# Reading a nanobody interface on a TIGR02453 family protein

The surface this nanobody covers, on a TIGR02453 family protein from Bacteroidota, has a floor of strands bearing aromatic and small side chains. Around it run loops and helix ends rich in lysines and acidic residues. The binder's CDR3 lies across the floor, while CDR1, CDR2 and parts of the framework meet the rim.

Target sequence: MDASNIIRFLNELRANNNKNWFDANRKWYEDVKSDFFEFSKKLIIGVSKFDSRINNPDIKDCTYRINRDIRFSNDKSPYKTHFGTFICPQGKKSGFGGYYFHIEPQGGDYLGNHLMAVGAYCPEKDELESIRTEIYDNPEKFIHALKQAKGFTFDESAKLKKNPKSYPADFKYIEYLKYKNYCIEKVLSEKDLQDPNLLEILLDNYKSAHAFNEIINKSIEYIKENA

Starting nanobody: QVQLVETGGGLVQPGGSLKLSCAASGSISSINLLGWYRQAPGKQRELVATMNREGDTDSEDSVKGRFTISRDNAKNTVYLQMNSLKPEDTAVYYCNAIERGGWLGNYWGQGTQVTVSS

In silico complex, binder last:
Amino acid sequence: MDASNIIRFLNELRANNNKNWFDANRKWYEDVKSDFFEFSKKLIIGVSKFDSRINNPDIKDCTYRINRDIRFSNDKSPYKTHFGTFICPQGKKSGFGGYYFHIEPQGGDYLGNHLMAVGAYCPEKDELESIRTEIYDNPEKFIHALKQAKGFTFDESAKLKKNPKSYPADFKYIEYLKYKNYCIEKVLSEKDLQDPNLLEILLDNYKSAHAFNEIINKSIEYIKENA
Amino acid sequence: QVQLVETGGGLVQPGGSLKLSCAASGSISSINLLGWYRQAPGKQRELVATMNREGDTDSEDSVKGRFTISRDNAKNTVYLQMNSLKPEDTAVYYCNAIERGGWLGNYWGQGTQVTVSS
């Protein structure tokens, strides 16, 4: 993957975010999109080797359109300034936790960084309760999975300070029940993206977080099977 | 693909009230989690209140009983009713909306300033 060309495209798109510029540079877009999609297909194959829930999803079910919806935005920029791939069981809208790869140059207005992430983003109420129950019932398994997930951390800003109502306040790991998202993430530098071994590095890091994601997905699966 | 625009901020005296509005570019009825955050000068952004798709709300203890999150799905608008305002409530307030399952379904508004001062 030519990360420098993708990053350069996204920087120029951010500086010239309008239809005329995009149409004039459509071939450049198609080239960087194709490069990102081909890299993402390699990610899908690699993840499938260690996560049996991933059954070779179509690339379009793991990726997102470039267009923004700007009807009510002060920012009328029509195009996203990032690329993302979300690899999860049964497609990106299933609600299962998965493996996320994101390229967004600094100065973007979405995530503001390149990153990788693992887990379930914004679980439904019953799924969230199922995840919390699993952590409460088997806390050492959960902590062990987090320690294996080298370099990944939670977003502490998305966490309430108060204890959840359904759990004892003296539960040793009560802090892990306060998240609204059960995702762990790792910021990537531009140097990381330019590494010729990037694919192997990403897959190794995703694999290290598989036990975490499996705890999340068993909890979600329980809800889907008993719905 | 949801865009969020906050309005209703301003200057208010201690003990006063404000109602913040967050207009969404698309339907908010399918959004799994709606939230209000705030960031005071020199502090990290903190979560203030949330509402899930079922309409259950949650809020930080420092604003509990004073702030109420609500929504109007027909108008695609999220609200934060702020009562009994204190100087420590001074911050930029941000609307947040999160779609289920997709990493890229996390949307933020640009923020609206609330200043509580005599």

All structures and binding changes here are computed predictions, unconfirmed by measurement. Residues are numbered sequentially along each chain, without an antibody numbering scheme. Each variant changes the binder and is compared with the template, the best design up to that point.

## CDR3 and the rim around Cys122

G105E puts glutamate in place of a CDR3 glycine that only grazes target Tyr110. The variant is predicted to bind less avidly than the template, and it cannot be placed reliably on the target. A long, charged side chain may be hard to accommodate here, though the glycine's faint contact offers little evidence.

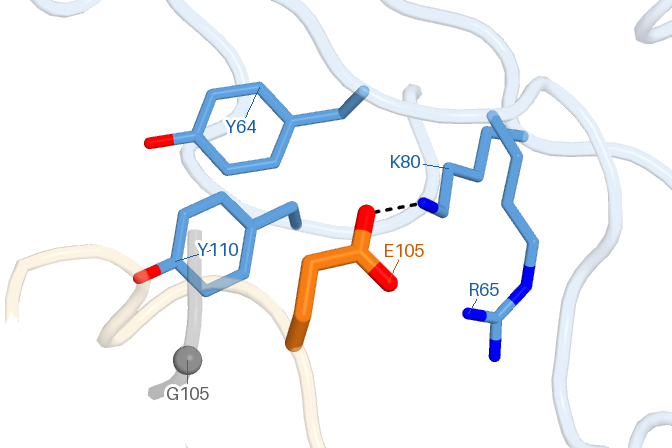
G105E near Tyr64, Arg65, Lys80 and Tyr110, with the old side chain gray, the new one orange and target residues blue. Only one of the repeated predictions is pictured each time, with dashes for its possible hydrogen bonds; a bond that most other predictions lack is treated as absent in the text.

N32A shortens CDR1's Asn32, which rests against target Cys122 and hydrogen-bonds to the backbone of Cys122 and Pro123. The predicted effect is weaker binding. No dependable binding position emerges. Alanine has no side-chain amide, so it probably leaves CDR1 without its hold on that backbone.

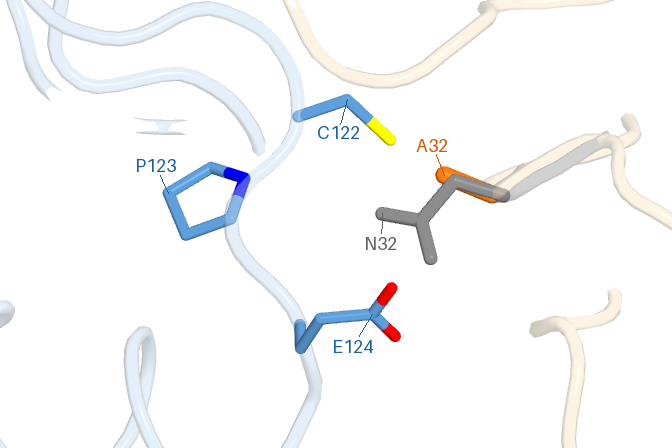
N32A beside target Cys122, Pro123 and Glu124.

R100Y replaces the binder's Arg100, which forms salt bridges with target Glu124 and Glu127, hydrogen-bonds to the Ser94 backbone and leans on Gly95, with Lys224 close by. With this change, modelled binding is reduced, and the complex becomes uncertain. Neutral tyrosine cannot pair with the glutamates, a loss that likely outweighs any relief from repulsion by Lys224.

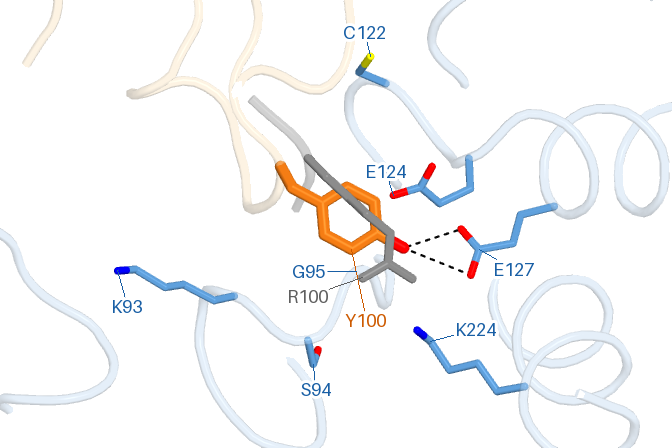
R100Y among target Ser94, Gly95, Glu124, Glu127 and Lys224.

D56E lengthens a CDR2 aspartate that forms a salt bridge with target Lys125. The variant is expected to perform on par with the template. Glutamate keeps the bridge and also lies against the lysine, whose flexibility presumably accommodates either length. The starting design remains the template.

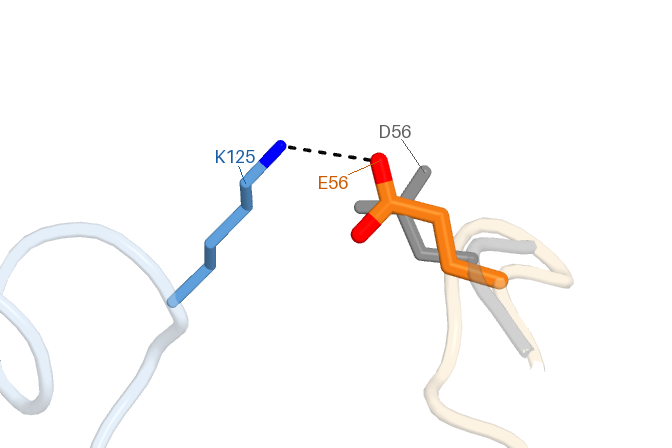
D56E opposite target Lys125.

## The aromatic floor and its borders

I31F+L104Q changes CDR1's Ile31, which has no lasting target contact, and CDR3's Leu104, which nestles against target Tyr64, His82, Tyr100 and Tyr110. The pair shifts predicted binding favorably and becomes the template. Phe31 likewise makes no lasting contact, while Gln104 stays against Tyr64 and hydrogen-bonds to His82 and Tyr100. These aromatic rings carry polar groups that an amide can satisfy. That makes Gln104 the plausible contributor, although neither change is tested alone.

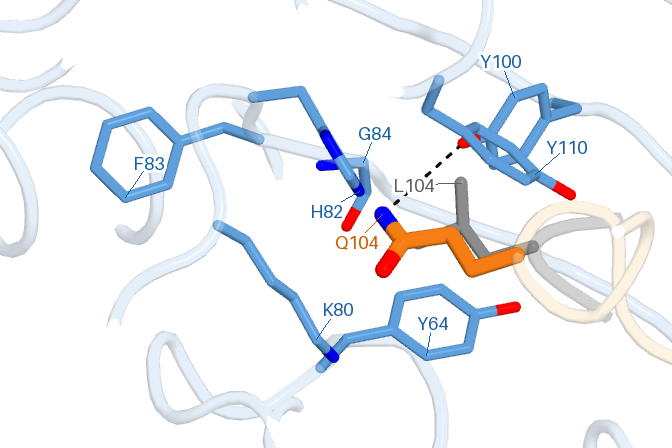
L104Q among target Tyr64, His82, Tyr100 and Tyr110.

N32W+T50E alters Asn32, still hydrogen-bonded to the target's Cys122 backbone, and CDR2's Thr50, which brushes target Lys180. In the prediction, the pair appears to disfavor binding, and no trustworthy arrangement is found. Tryptophan, like alanine, lacks the asparagine amide, which could be explanation enough. The part played by Glu50 cannot be separated.

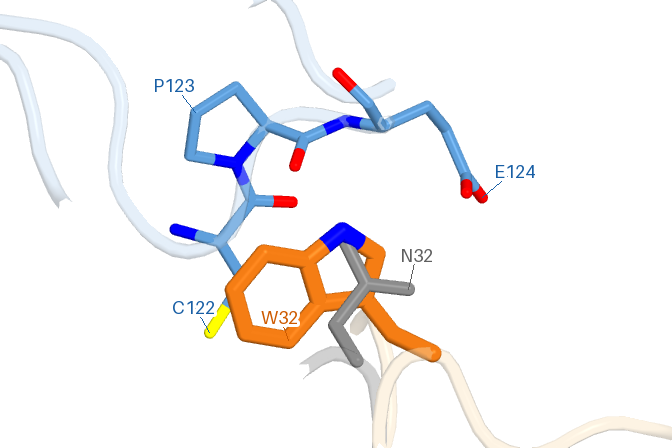
N32W beside target Cys122, Pro123 and Glu124.

G105A adds a methyl group to the glycine that skims target Tyr110. This variant is predicted to bind about as well as the template and is not carried forward. Alanine makes the same faint contact. Glycine is therefore probably not essential, and the earlier trouble with glutamate more likely reflects size or charge.

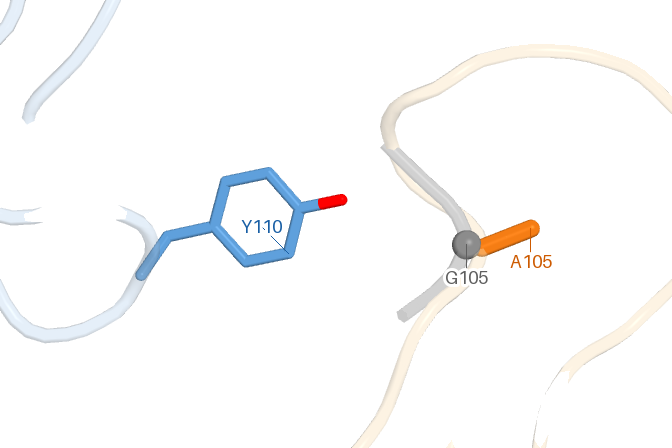
G105A next to target Tyr110.

Q104M replaces the glutamine that touches target Tyr64 and hydrogen-bonds to His82 and Tyr100. The computed effect is that binding gets weaker. Methionine contacts Tyr64, His82 and Tyr110, and its backbone bonds to Tyr110, but the side-chain hydrogen bonds disappear. Binder Asn106 also stops resting on Tyr110, and binder Glu54 moves away from target Glu124. Since methionine and glutamine are similar in length, the result suggests that the polar tip matters.

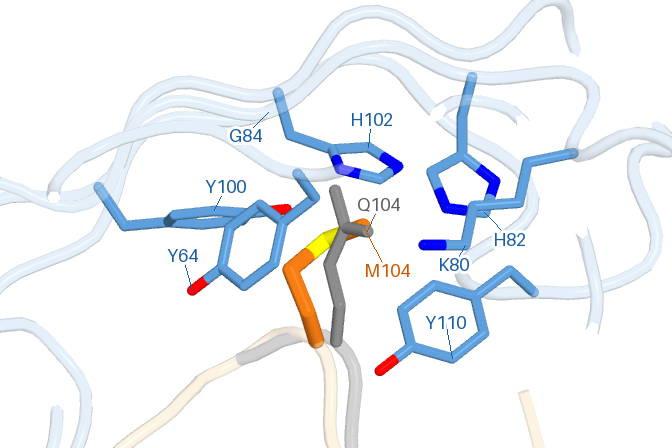
Q104M among target Tyr64, His82, Tyr100 and Tyr110.

N32A+Q104I removes the amide that holds the target's Cys122 backbone together with the one that bonds to His82 and Tyr100. Predicted binding is greatly reduced, with no reliable placement of the binder. N32A was already unfavorable alone. Branched, nonpolar isoleucine probably adds to the cost, though its share is not isolated.

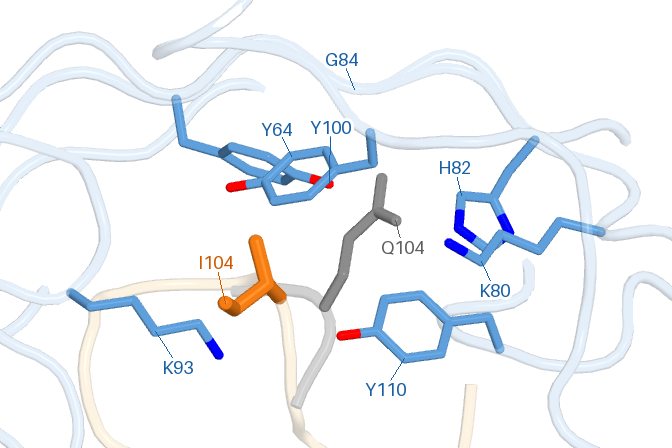
Q104I near target Tyr64, His82, Tyr100 and Tyr110.

## The lysine-rich loop

S59Q enlarges CDR2's Ser59, whose backbone hydrogen-bonds to target Lys162. The variant performs on par with the template in the model, and the template stays as it is. Gln59 makes the same bond. A contact made through the main chain can survive a new side chain, which probably explains the indifference.

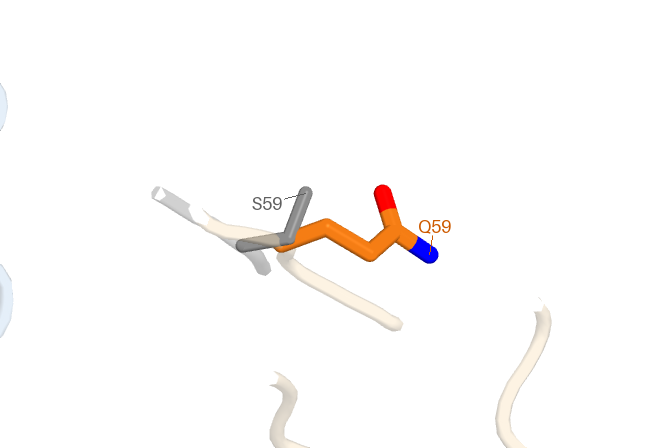
S59Q, with no target residue close enough to be drawn.

## CDR3 around Tyr121

E99W puts a large ring in place of a CDR3 glutamate that lightly touches target Tyr121 and Cys122. Placed in the template, it shifts predicted binding unfavorably. Trp99 only grazes Cys122, while binder Glu54 comes to rest against target Lys125. The added bulk finds little target surface, but these contacts do not explain the decline.

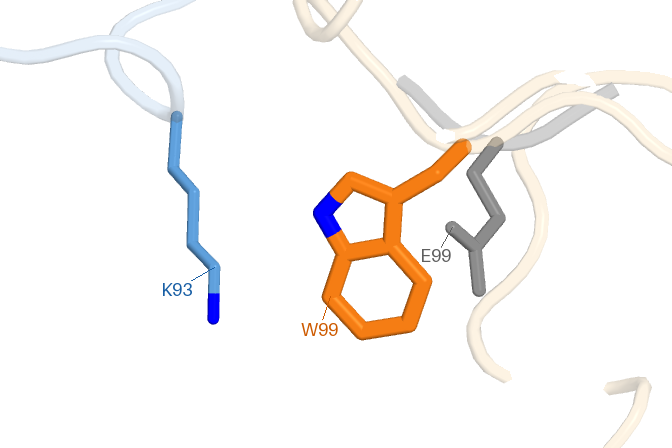
E99W near target Lys93.

W103F shrinks the CDR3 ring that sits among target Phe86, Tyr100, Ala117, Tyr121 and Cys183, with its backbone bonded to Tyr110. Taken on its own, the change appears to favor binding in the model, and it joins the template. Phe103 keeps all those contacts, and neighboring Gly102 gains a main-chain hydrogen bond with target Lys92. The smaller ring may fill this hydrophobic pocket adequately while letting the loop settle more comfortably.

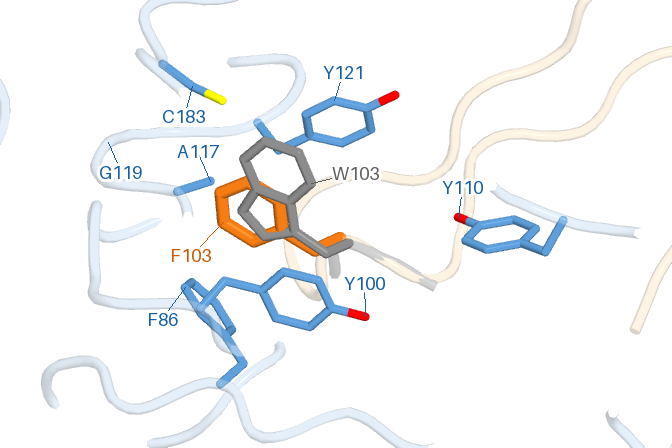
W103F among target Phe86, Tyr100, Tyr110, Ala117, Tyr121 and Cys183.

G101M+F103Q changes that pocket-filling phenylalanine and binder Gly101, whose backbone hydrogen-bonds to the backbone of target Tyr121. The variant is predicted to bind far less avidly than the template, and its position on the target is unresolved. Glutamine would put a polar group in a largely hydrophobic pocket, and methionine could crowd the close backbone approach. Either or both may be responsible.

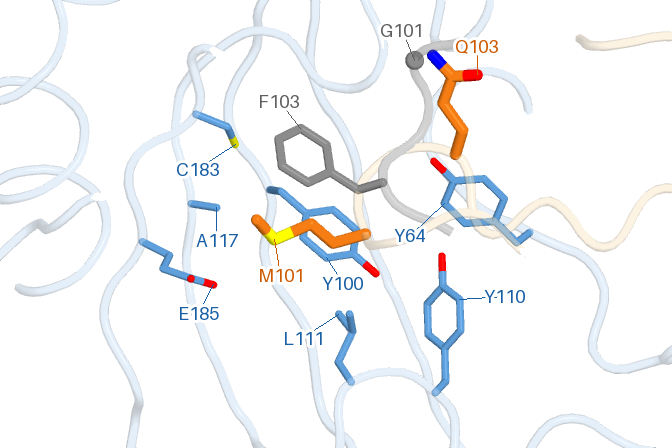
G101M+F103Q near target Tyr64, Tyr100, Tyr110, Ala117 and Cys183.

## CDR2 at Glu124 and Lys125

N52Q+E54K changes binder Asn52, in slight contact with target Lys125, and binder Glu54, which lies near the like-charged target Glu124. The expected effect is weaker binding. Gln52 still only brushes Lys125, and Lys54 grazes Glu124 without forming a salt bridge.

Elsewhere, binder Leu33, Leu47 and Asp58 lose their respective contacts with target Lys180, Leu160 and Lys162, while binder Gln3 and Val5 gain contacts around target Asp69, Ile70 and Phe72. This suggests that the nanobody tilts, although neither change can be singled out as the cause.

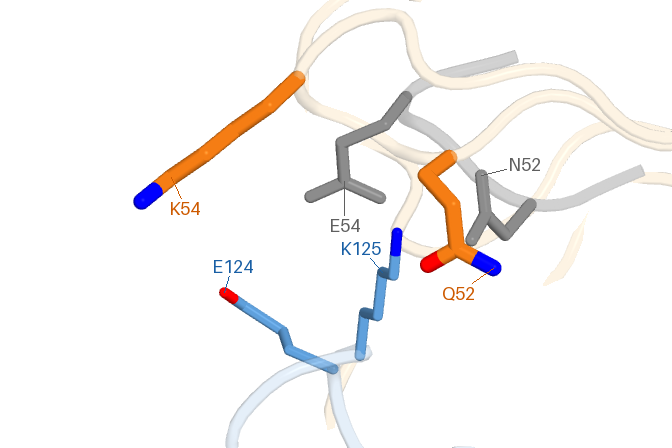
N52Q+E54K beside target Glu124 and Lys125.

E54Y swaps the same glutamate, near target Glu124, for a neutral aromatic residue. With this change, predicted binding is sharply reduced, and no credible complex is obtained. The listed contacts of Glu54 do not account for this. Both variants that remove its charge fare worse, so the acid may help through nearby target Lys125 or by supporting the shape of CDR2.

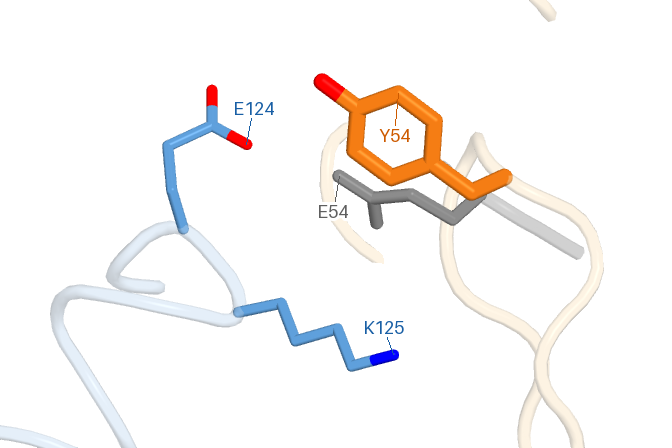
E54Y near target Glu124 and Lys125, with the variant laid onto the template's pose.

## The edge of the floor at Lys180 and Asn181

I98Q replaces an isoleucine at the base of CDR3 that lies against target Tyr121 and Cys122. The variant is predicted to perform far better than the template and takes its place. Gln98 gives up the Tyr121 contact, stays against Cys122 and adds a hydrogen bond to target Asn181. The site probably suits a side chain that offers both a nonpolar stem and a polar tip.

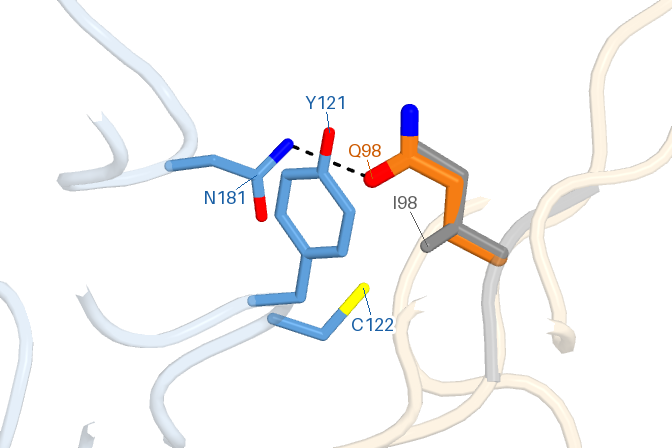
I98Q among target Tyr121, Cys122 and Asn181.

L33Q+Q104W changes binder Leu33, which rests on target Lys180, and Gln104, which contacts target Tyr64, Tyr100 and Tyr110 and hydrogen-bonds to His82 and Tyr100. The pair shifts computed binding very unfavorably and is not kept. Gln33 still touches Lys180. Trp104 retains only contact with Tyr100, alongside a backbone bond to Tyr110. The lost side-chain hydrogen bonds echo the methionine result, and the ring may be too large, but L33Q could also contribute.

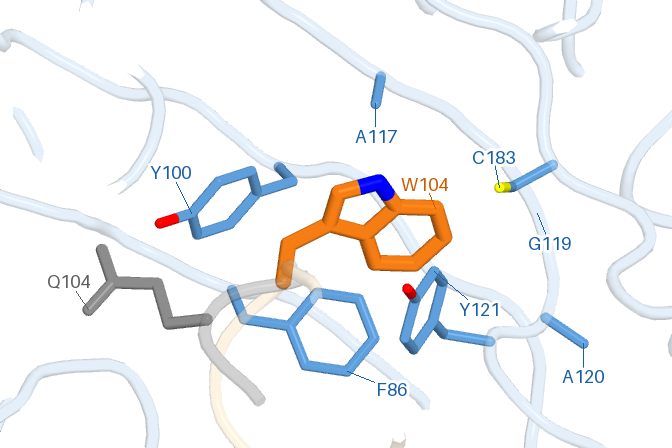
Q104W near target Phe86, Tyr100, Ala117, Tyr121 and Cys183, with the template laid onto the variant's pose.

## The interface as a whole

The best design carries I31F+I98Q+W103F+L104Q. It is predicted to bind far better than the starting nanobody, and its interface is modelled with confidence.

Final nanobody: QVQLVETGGGLVQPGGSLKLSCAASGSISSFNLLGWYRQAPGKQRELVATMNREGDTDSEDSVKGRFTISRDNAKNTVYLQMNSLKPEDTAVYYCNAQERGGFQGNYWGQGTQVTVSS

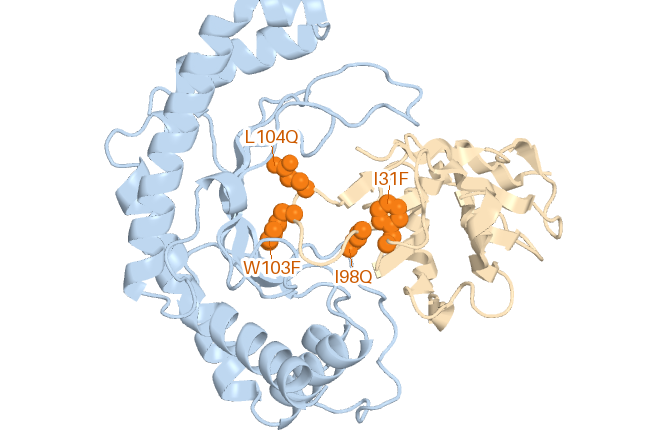
The final complex, with the target pale blue, the binder pale orange and the side chains that differ from the start as orange spheres.

The predictions favor a CDR3 that matches each part of the floor separately. At binder position 103, phenylalanine is preferred to tryptophan in the pocket formed by target Phe86, Tyr100, Ala117 and Cys183. At the polar borders they favor glutamine: Gln98 reaches target Asn181, and Gln104 bonds to target His82 and Tyr100. Phe31 comes along without separate evidence of benefit.

On the rim, they favor keeping binder Asn32 against the Cys122 backbone, Arg100 by target Glu124 and Glu127, and Glu54 despite its like-charged neighbor. Either acid serves at position 56, opposite target Lys125. Binder Glu46 and Asp58 pair with target lysines in the model, but are never varied. Position 59 tolerates glutamine, and position 105 accepts glycine or alanine.

The predictions argue against glutamate at binder position 105, tryptophan at 99, tyrosine at 100 or 54, hydrophobic replacements at 104 and loss of the amide at 32. Enlarging Gly101 while making position 103 polar is also strongly disfavored. Overall, they favor a compact aromatic ring in the pocket, hydrogen-bonding amides around it and charged partners for the rim.